Student: A tryptophan sits in the loop at the very end of this target's sequence, with an antibody Fv gathered around it. The target is a DUF3572 domain-containing protein from Paracoccaceae.

Target: MAAAGRNSPTDFAEALALKALEFLSRRGDLLNVFLGSTGMSADDLRARLSDPEVLAAAMDFLMLDDRWVVDFATEAGINPEKILAVRRQLPGGDLPHWT

Starting design: VH: QVQLQQSDAELVKPGASVKISCKASGYLFTIYDLHWAKQKPEQGLEWIGYIDPATGSTKYNEKFKGKATLTADKSSSTAYMQLNSLTSEDSAVYFCKRSPRDHWGQGTTLTVSS VL: DIQMTQSPASLSVSVGETVTITCRASENINNRLAWYQQKQGKSPQLLVYAASIRADGVPSRFSGSGSGTQYSLKINSLQSEDFGSYYCQHGNSWPVTFGGGTRLEIK

The predicted pose of the binder on its target:
Amino acid sequence: MAAAGRNSPTDFAEALALKALEFLSRRGDLLNVFLGSTGMSADDLRARLSDPEVLAAAMDFLMLDDRWVVDFATEAGINPEKILAVRRQLPGGDLPHWT
Amino acid sequence: QVQLQQSDAELVKPGASVKISCKASGYLFTIYDLHWAKQKPEQGLEWIGYIDPATGSTKYNEKFKGKATLTADKSSSTAYMQLNSLTSEDSAVYFCKRSPRDHWGQGTTLTVSS
Amino acid sequence: DIQMTQSPASLSVSVGETVTITCRASENINNRLAWYQQKQGKSPQLLVYAASIRADGVPSRFSGSGSGTQYSLKINSLQSEDFGSYYCQHGNSWPVTFGGGTRLEIK
């Protein structure tokens, strides 16, 4: 896993997305649904924790429910209003998320 | 329970402006984009644009730049779309929609007649 | 902008029949395609996203398929509540665009 500094918006976004993934992992029901939605096994996830595409997928999953977003933001000490802007810094952030 | 409640139907004259509202409830208004779409009778939908309610940042379909202006009021959890210089081509049903997920307003019918 | 060409424009069918609606994109949309049902006077409702994934609560008689530029919505064993209009929509880039619609009438 990259431990790069937090000097850029992308570095911050990747770090926050990793925390989101840790948040999901502590909630076994959510982790299982996330893994199912991506077709990954738990071992696949562990091998790809530094993969920006996986980190983006974790943020997309988190954003499906505003209660999860609020709970995560509280734990992470971040304003939940910032989460969408953080997502935009990750791969596919400029794609339509219409559905 | 997510709900997007739009303002009532409007009947307006050509050349006027109108402001359609979309009041959100059942979720934190500022964490998701809110989109607008146009649907003319017997025709498909057209995406107009979206607004990020947290920042006021917008993105527009090029076809609607200058026609539509999107705003949001955090304190009332309400998004607005203003349509300017109305013509009969603007007569349509207008929807707001939250992204992601499938949450739509009920639609606001705009009729522009002389 | 990506053009979405939807066919047929209208279709009259009996309850119990199988219906296929098609949608062609002017360029590859990488399975970022959704199908909507819209009842008269109502907002659209999502049936299928990502070309083939049914939205929650959508009956299994609805199925989406396709890839690249060619996509289809199939309705097996049509029910009376399935009448209305159907739209495809791509989410591959901005602006998102919709097909012209298919009006499904039950006879």

How does the antibody hold it?

Tutor: The structures and outcomes here are all computer predictions, not measurements. The tryptophan, Trp98, lies between the heavy and light chains, while heavy-chain loops meet the neighbouring helices. We number sequentially along each chain, not by an antibody scheme. H: and L: mark heavy- and light-chain residues, and unprefixed ones are the target's.

Student: The first design pairs H:Y27K with L:R32E. H:Tyr27 in CDR-H1 rests against Asp66, and L:Arg32 in CDR-L1 against Leu95. How does it fare?

Tutor: It comes out far behind the start in the prediction. Neither new side chain keeps a steady contact, and the hydrogen bonds from H:Leu28 and H:Tyr32 to Asp66 disappear, although H:Arg98 and H:Arg101 form salt bridges with it. Lost packing probably hurts, but either swap could be responsible.

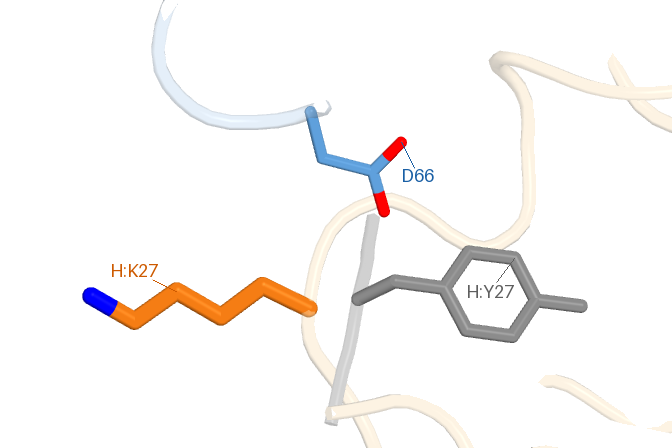
H:Y27K beside Asp66, with the old side chain gray, the new one orange and target residues blue, as in all the close-ups. The close-ups each come from a single predicted structure, whose polar contacts are dashed; the description keeps to bonds found in a majority of the models.

Student: What about L:V96I? This CDR-L3 valine touches Pro96 and Trp98.

Tutor: It ranks about the same. Isoleucine touches the same partners, and H:Arg101 gains a backbone hydrogen bond with Thr99. Either branched hydrophobic residue seems to fit, and the start remains the running best.

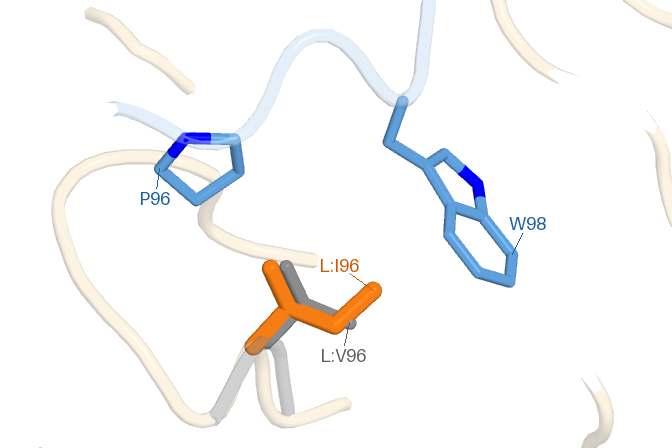
L:V96I with Pro96 and Trp98.

Student: Next come H:D33E and L:W94Y. H:Asp33 in CDR-H1 forms a salt bridge with Arg88, while L:Trp94 in CDR-L3 lies against Pro96 and hydrogen-bonds to the backbone of Asp94.

Tutor: A predicted gain, and both swaps enter the running best. Glutamate keeps the salt bridge, and tyrosine keeps Pro96 but loses the hydrogen bond. The longer acid may reach Arg88 more comfortably, though this design alone cannot assign credit.

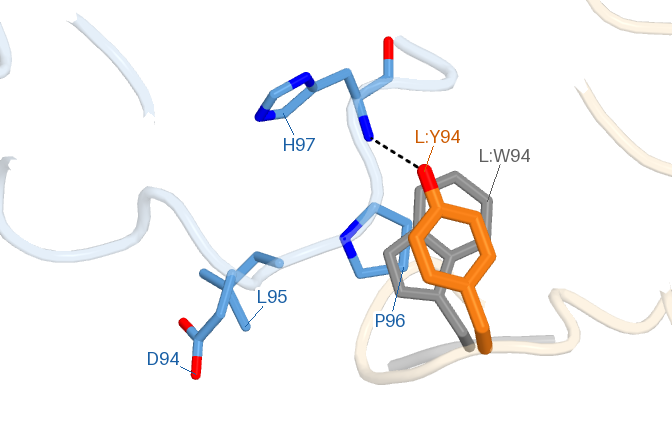
L:W94Y with Asp94, Leu95, Pro96 and His97.

Student: Suppose L:Y94W reverses that light-chain swap, where tyrosine now touches Pro96.

Tutor: The ranking holds level, so tyrosine stays. Tryptophan recovers the Asp94 bond and also touches Leu95. Since either ring serves, the previous gain probably comes from H:D33E.

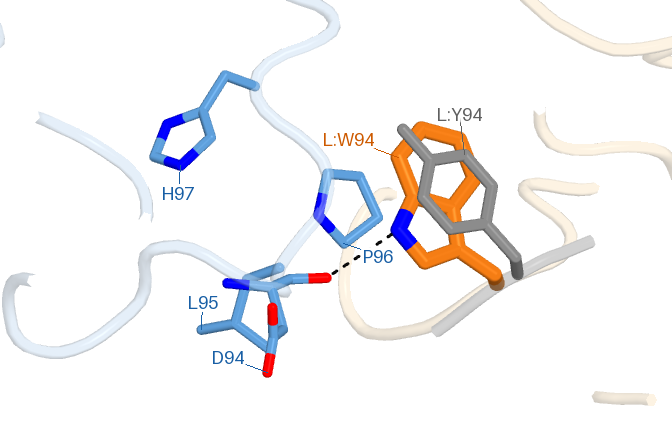
L:Y94W with Asp94, Leu95, Pro96 and His97.

Student: H:Arg101 in CDR-H3 leans on Leu64. What does H:R101S do?

Tutor: That design ranks worse. Serine only grazes Trp98 and Thr99, and H:Ser99 loses its hydrogen bond to the His97 backbone, though H:Pro100 picks up Met63 and His97. Arginine's long, flexible side chain likely covers Leu64 in a way serine cannot.

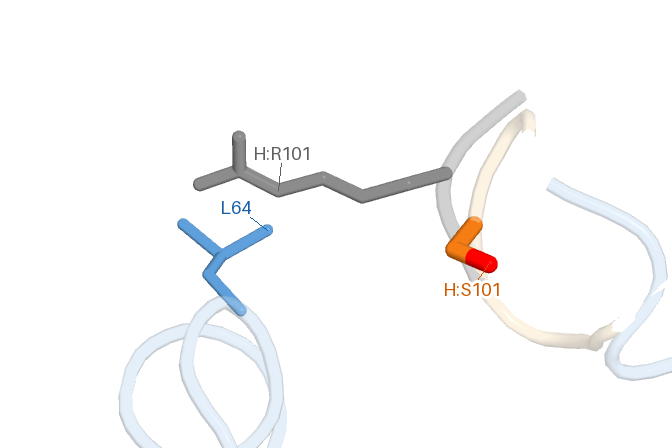
H:R101S with Leu64.

Student: And L:G91E? The glycine, in CDR-L3, hardly reaches Pro96.

Tutor: It comes out ahead in the prediction and joins the running best. Glutamate nestles against Trp98 and Thr99, hydrogen-bonding to the backbone of both and to the threonine side chain. L:Tyr49 and H:Arg101 also engage Thr99, while H:Ser99 lets go of His97. A loop leaves backbone NH groups exposed, and a carboxylate accepting their hydrogen bonds plausibly anchors this tail.

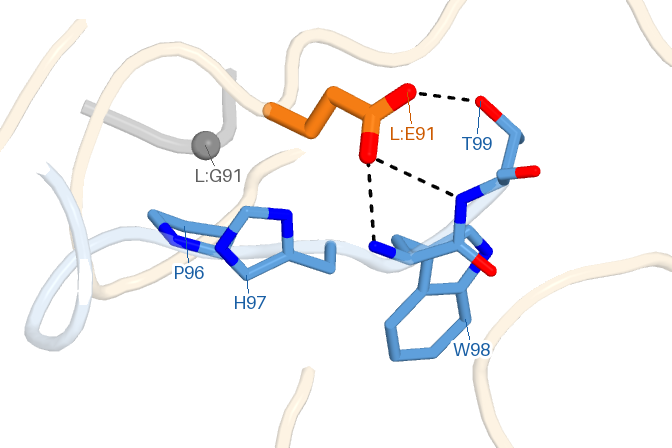
L:G91E with Pro96, His97, Trp98 and Thr99.

Student: Nearby, L:Ser93 just brushes Pro96. How does L:S93K compare?

Tutor: There is no predicted change, and it is not kept. Lysine makes equally little contact, so this position probably lies at the margin of the interface.

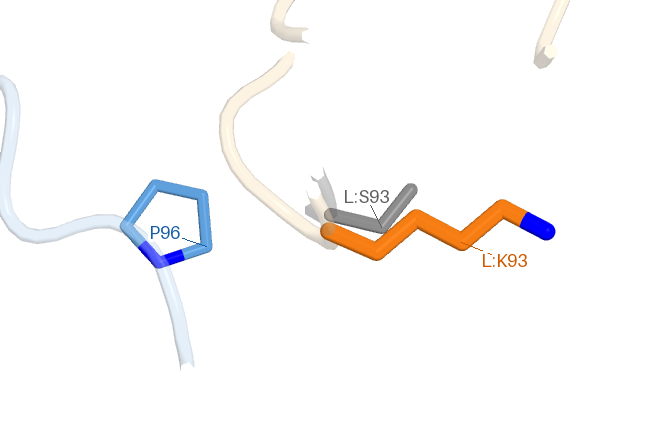
L:S93K with Pro96.

Student: Now take H:I31L with H:Y32V, both in CDR-H1. H:Ile31 sits against Asp66, Val69 and Pro80. H:Tyr32 covers Met63 and Asp66 and hydrogen-bonds to their backbones.

Tutor: The result is a large predicted loss. Leucine keeps isoleucine's partners, but valine gives up tyrosine's and scarcely reaches Leu84. H:Leu28 loses its hold, and the salt bridge from H:Lys74 to Glu81 breaks, despite new polar contacts from CDR-H3. Valine, short and unable to hydrogen-bond through its side chain, is the likelier cause.

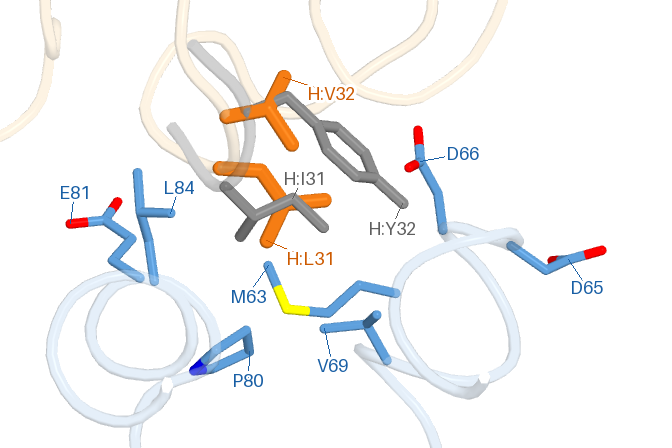
H:I31L and H:Y32V with Met63, Asp65, Asp66, Val69, Pro80, Glu81 and Leu84.

Student: Another design combines H:R101W and L:Q89W. The arginine touches Leu64 and shares a backbone hydrogen bond with Thr99, and L:Gln89 in CDR-L3 lies against Trp98.

Tutor: It falls behind the running best in the prediction. H:Trp101 leaves Leu64 and bonds to the Trp98 backbone instead. L:Trp89 touches Trp98 and Thr99, but framework residue L:Tyr36 loses its hydrogen bond to Trp98. The pocket may be crowded, or losing Leu64 may hurt as it seems to with serine.

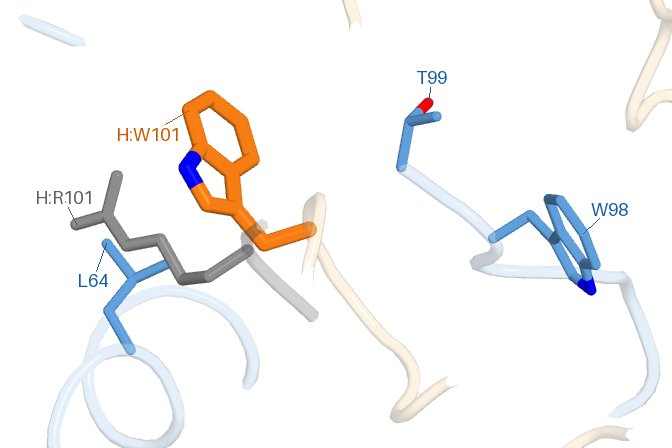
H:R101W with Leu64, Trp98 and Thr99.

Student: What of H:K97Q with L:Y94H? H:Lys97 in CDR-H3 packs against Trp98 and hydrogen-bonds to its backbone, while L:Tyr94 now spans Leu95 and Pro96.

Tutor: Together they rank worse. Glutamine preserves lysine's contacts, histidine keeps only Pro96, and H:Arg101 loses its bond with Thr99. The smaller ring may cover too little, or the missing positive charge may matter near the end of the target chain. This design cannot separate the two.

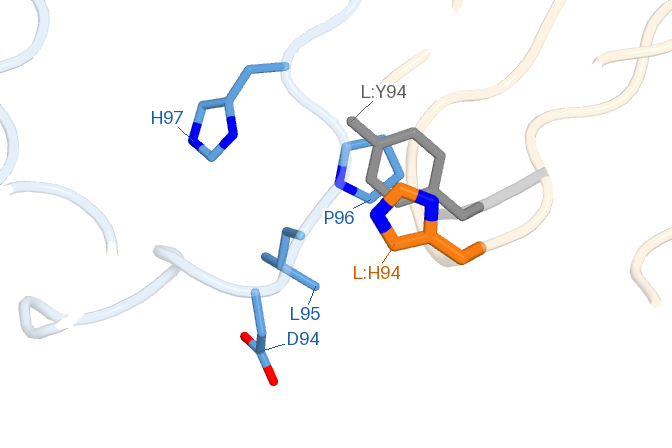
L:Y94H with Asp94, Leu95, Pro96 and His97.

Student: In CDR-H1, H:Leu28 touches Pro80, and its backbone hydrogen-bonds to Asp66. What happens with H:L28T?

Tutor: The prediction is essentially unchanged, so leucine stays. Threonine keeps the backbone bond but not Pro80, and H:Ile31 slips off Asp66. Those packing contacts appear dispensable.

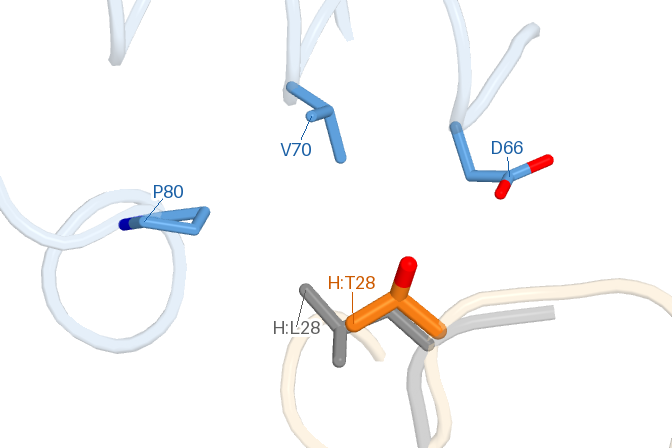
H:L28T with Asp66, Val70 and Pro80.

Student: Then there is H:Y32K, replacing the tyrosine that covers and hydrogen-bonds to Met63 and Asp66.

Tutor: It ties with the running best without replacing it. Lysine still bonds to the Met63 backbone and forms a salt bridge with Asp66, as does H:Arg98, while H:Leu28 loses its bond. So a ring seems optional, provided the side chain reaches and holds both residues.

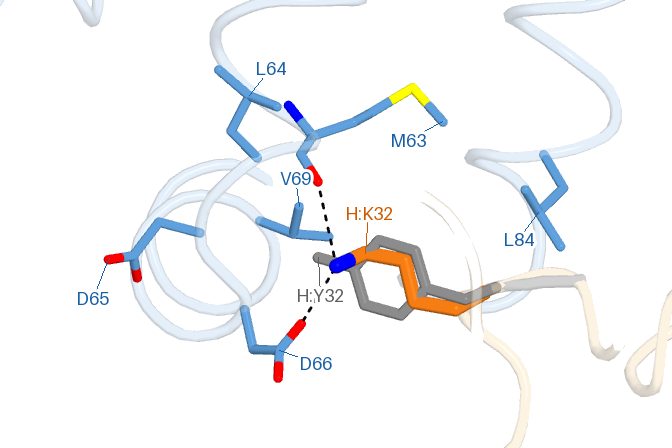
H:Y32K with Met63, Leu64, Asp65, Asp66, Val69 and Leu84.

Student: How about H:L28F, again at the leucine that touches Pro80 and bonds to Asp66?

Tutor: It ranks neither better nor worse and is set aside. Phenylalanine keeps the backbone bond and trades Pro80 for packing against Asp66 and Val70. With threonine also tolerated, side-chain identity seems to matter little here.

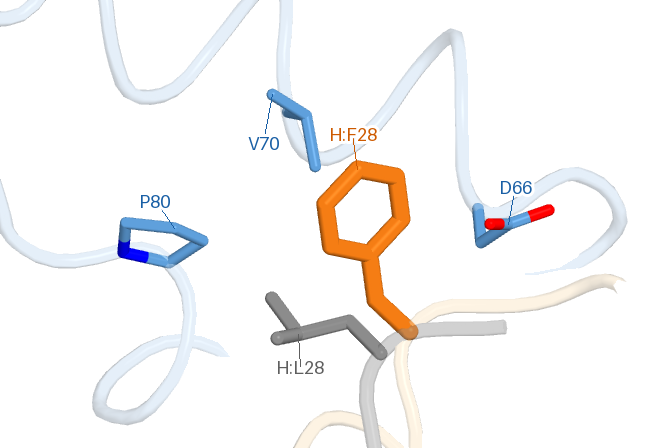
H:L28F with Asp66, Val70 and Pro80.

Student: Consider H:Y32Q with L:Y49W. H:Tyr32 holds Met63 and Asp66, and L:Tyr49, in the framework, touches Thr99.

Tutor: This design ranks far worse. Tryptophan still touches Thr99, but glutamine only skims Met63, Asp66 and Leu84. The bonds from H:Leu28 to Asp66 and from H:Arg101 to Thr99 go too, though CDR-H3 finds other polar contacts. Like valine, glutamine fails to hold what tyrosine and lysine hold, which makes it the main suspect without clearing L:Y49W.

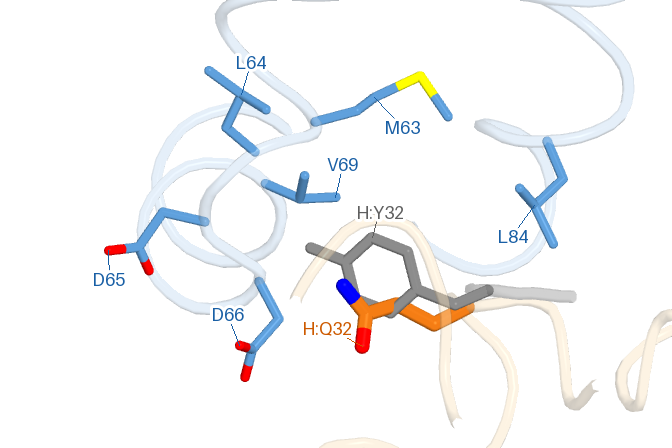
H:Y32Q with Met63, Leu64, Asp65, Asp66, Val69 and Leu84.

Student: What does L:Q89L do to the position where glutamine lies against Trp98?

Tutor: It makes no difference to the ranking, and glutamine stays. Leucine packs against Trp98 too, suggesting that a medium-sized side chain suffices, polar or not.

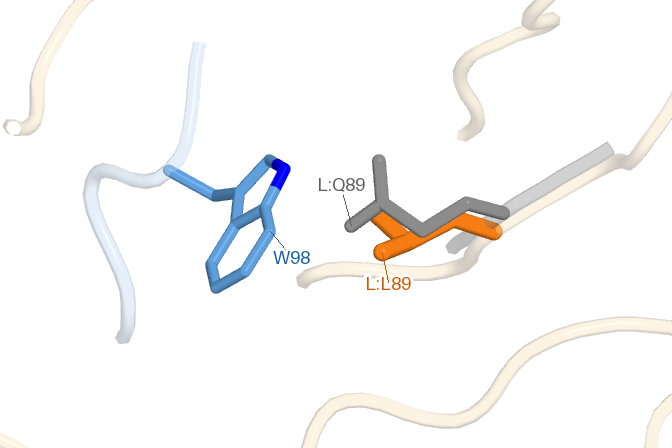
L:Q89L with Trp98.

Student: H:Pro100 in CDR-H3 touches Leu64. And H:P100Y?

Tutor: It ranks better and becomes the running best. Tyrosine lies against Asp60, Met63 and His97, hydrogen-bonds to Asp60, and makes a backbone-to-backbone bond with His97. H:Leu28 loses its bond to Asp66. The ring probably helps by bridging helix and tail, and replacing proline also supplies a backbone NH.

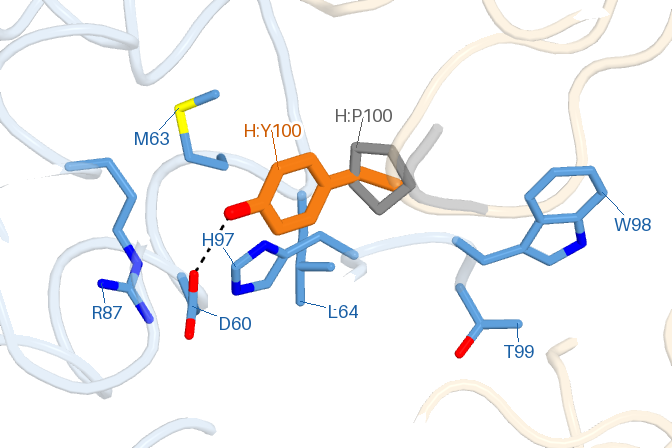
H:P100Y with Asp60, Met63, Leu64, Arg87, His97, Trp98 and Thr99.

Student: Here H:I31L returns, with H:Y50F. The isoleucine meets Asp66, Val69 and Pro80, and H:Tyr50 in CDR-H2 is only marginally near Arg88.

Tutor: The design draws level in the prediction, so neither swap is kept. Leucine retains those partners and adds Ile83, while phenylalanine stays marginal. Leucine thus seems acceptable, which further points to H:Y32V in the earlier pairing.

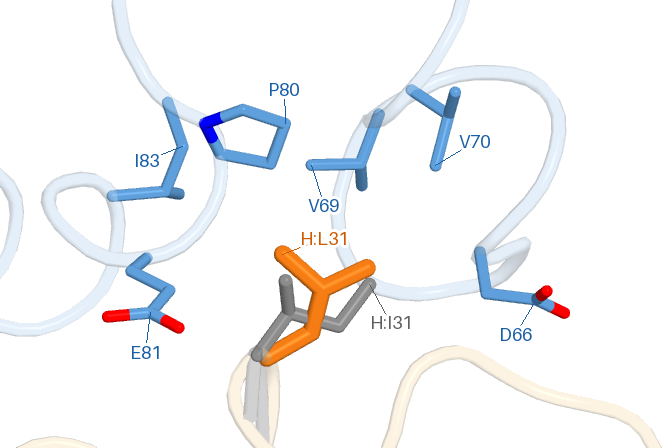
H:I31L with Asp66, Val69, Val70, Pro80, Glu81 and Ile83.

Student: And H:A54S, where the CDR-H2 alanine now only grazes Glu81?

Tutor: Its rank is about the same, and alanine stays. Serine is no more engaged, so its hydroxyl apparently adds little, though H:Leu28 regains its bond to Asp66.

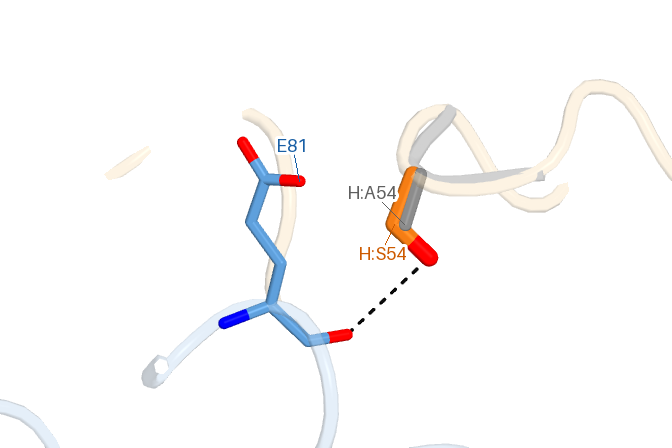
H:A54S with Glu81.

Student: Which design is best overall?

Tutor: The one carrying H:D33E, H:P100Y, L:G91E and L:W94Y. It ranks far better than the start, and its interface is predicted with confidence.

Final design: VH: QVQLQQSDAELVKPGASVKISCKASGYLFTIYELHWAKQKPEQGLEWIGYIDPATGSTKYNEKFKGKATLTADKSSSTAYMQLNSLTSEDSAVYFCKRSYRDHWGQGTTLTVSS VL: DIQMTQSPASLSVSVGETVTITCRASENINNRLAWYQQKQGKSPQLLVYAASIRADGVPSRFSGSGSGTQYSLKINSLQSEDFGSYYCQHENSYPVTFGGGTRLEIK

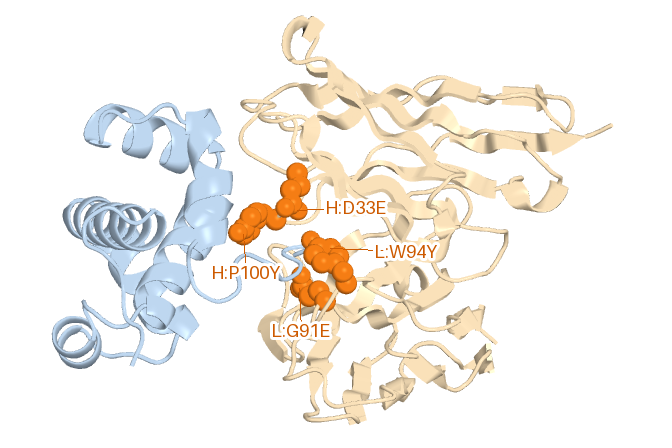
The whole final complex, with the target pale blue, the binder pale orange and side chains that differ from the start as orange spheres.

Student: So what does this target want from a binder?

Tutor: The predictions favor enclosing Trp98 between the chains, among H:His35, H:Trp47, H:Lys97, H:Trp104, L:Tyr36 and L:Phe98, with a medium-sized residue at L:89 and valine or isoleucine at L:96. They favor glutamate at L:91 to hydrogen-bond with the tail, and tyrosine or tryptophan at L:94 against Pro96.

On the helices, they favor tyrosine at H:100 linking Asp60 and Met63 to His97, arginine at H:101 over Leu64, and tyrosine or lysine at H:32 holding Met63 and Asp66. A branched hydrophobic residue suits H:31. Arg88 pairs with acids, H:Asp52 and preferably glutamate at H:33, and Glu81 pairs with H:Lys74. Positions H:28, H:54 and L:93 look tolerant.

The predictions argue against serine at H:101. On the weaker evidence of paired swaps, they also discourage valine or glutamine at H:32, extra tryptophans around Trp98, combining H:K97Q with L:Y94H, and giving up the packing of H:Tyr27 and L:Arg32 together.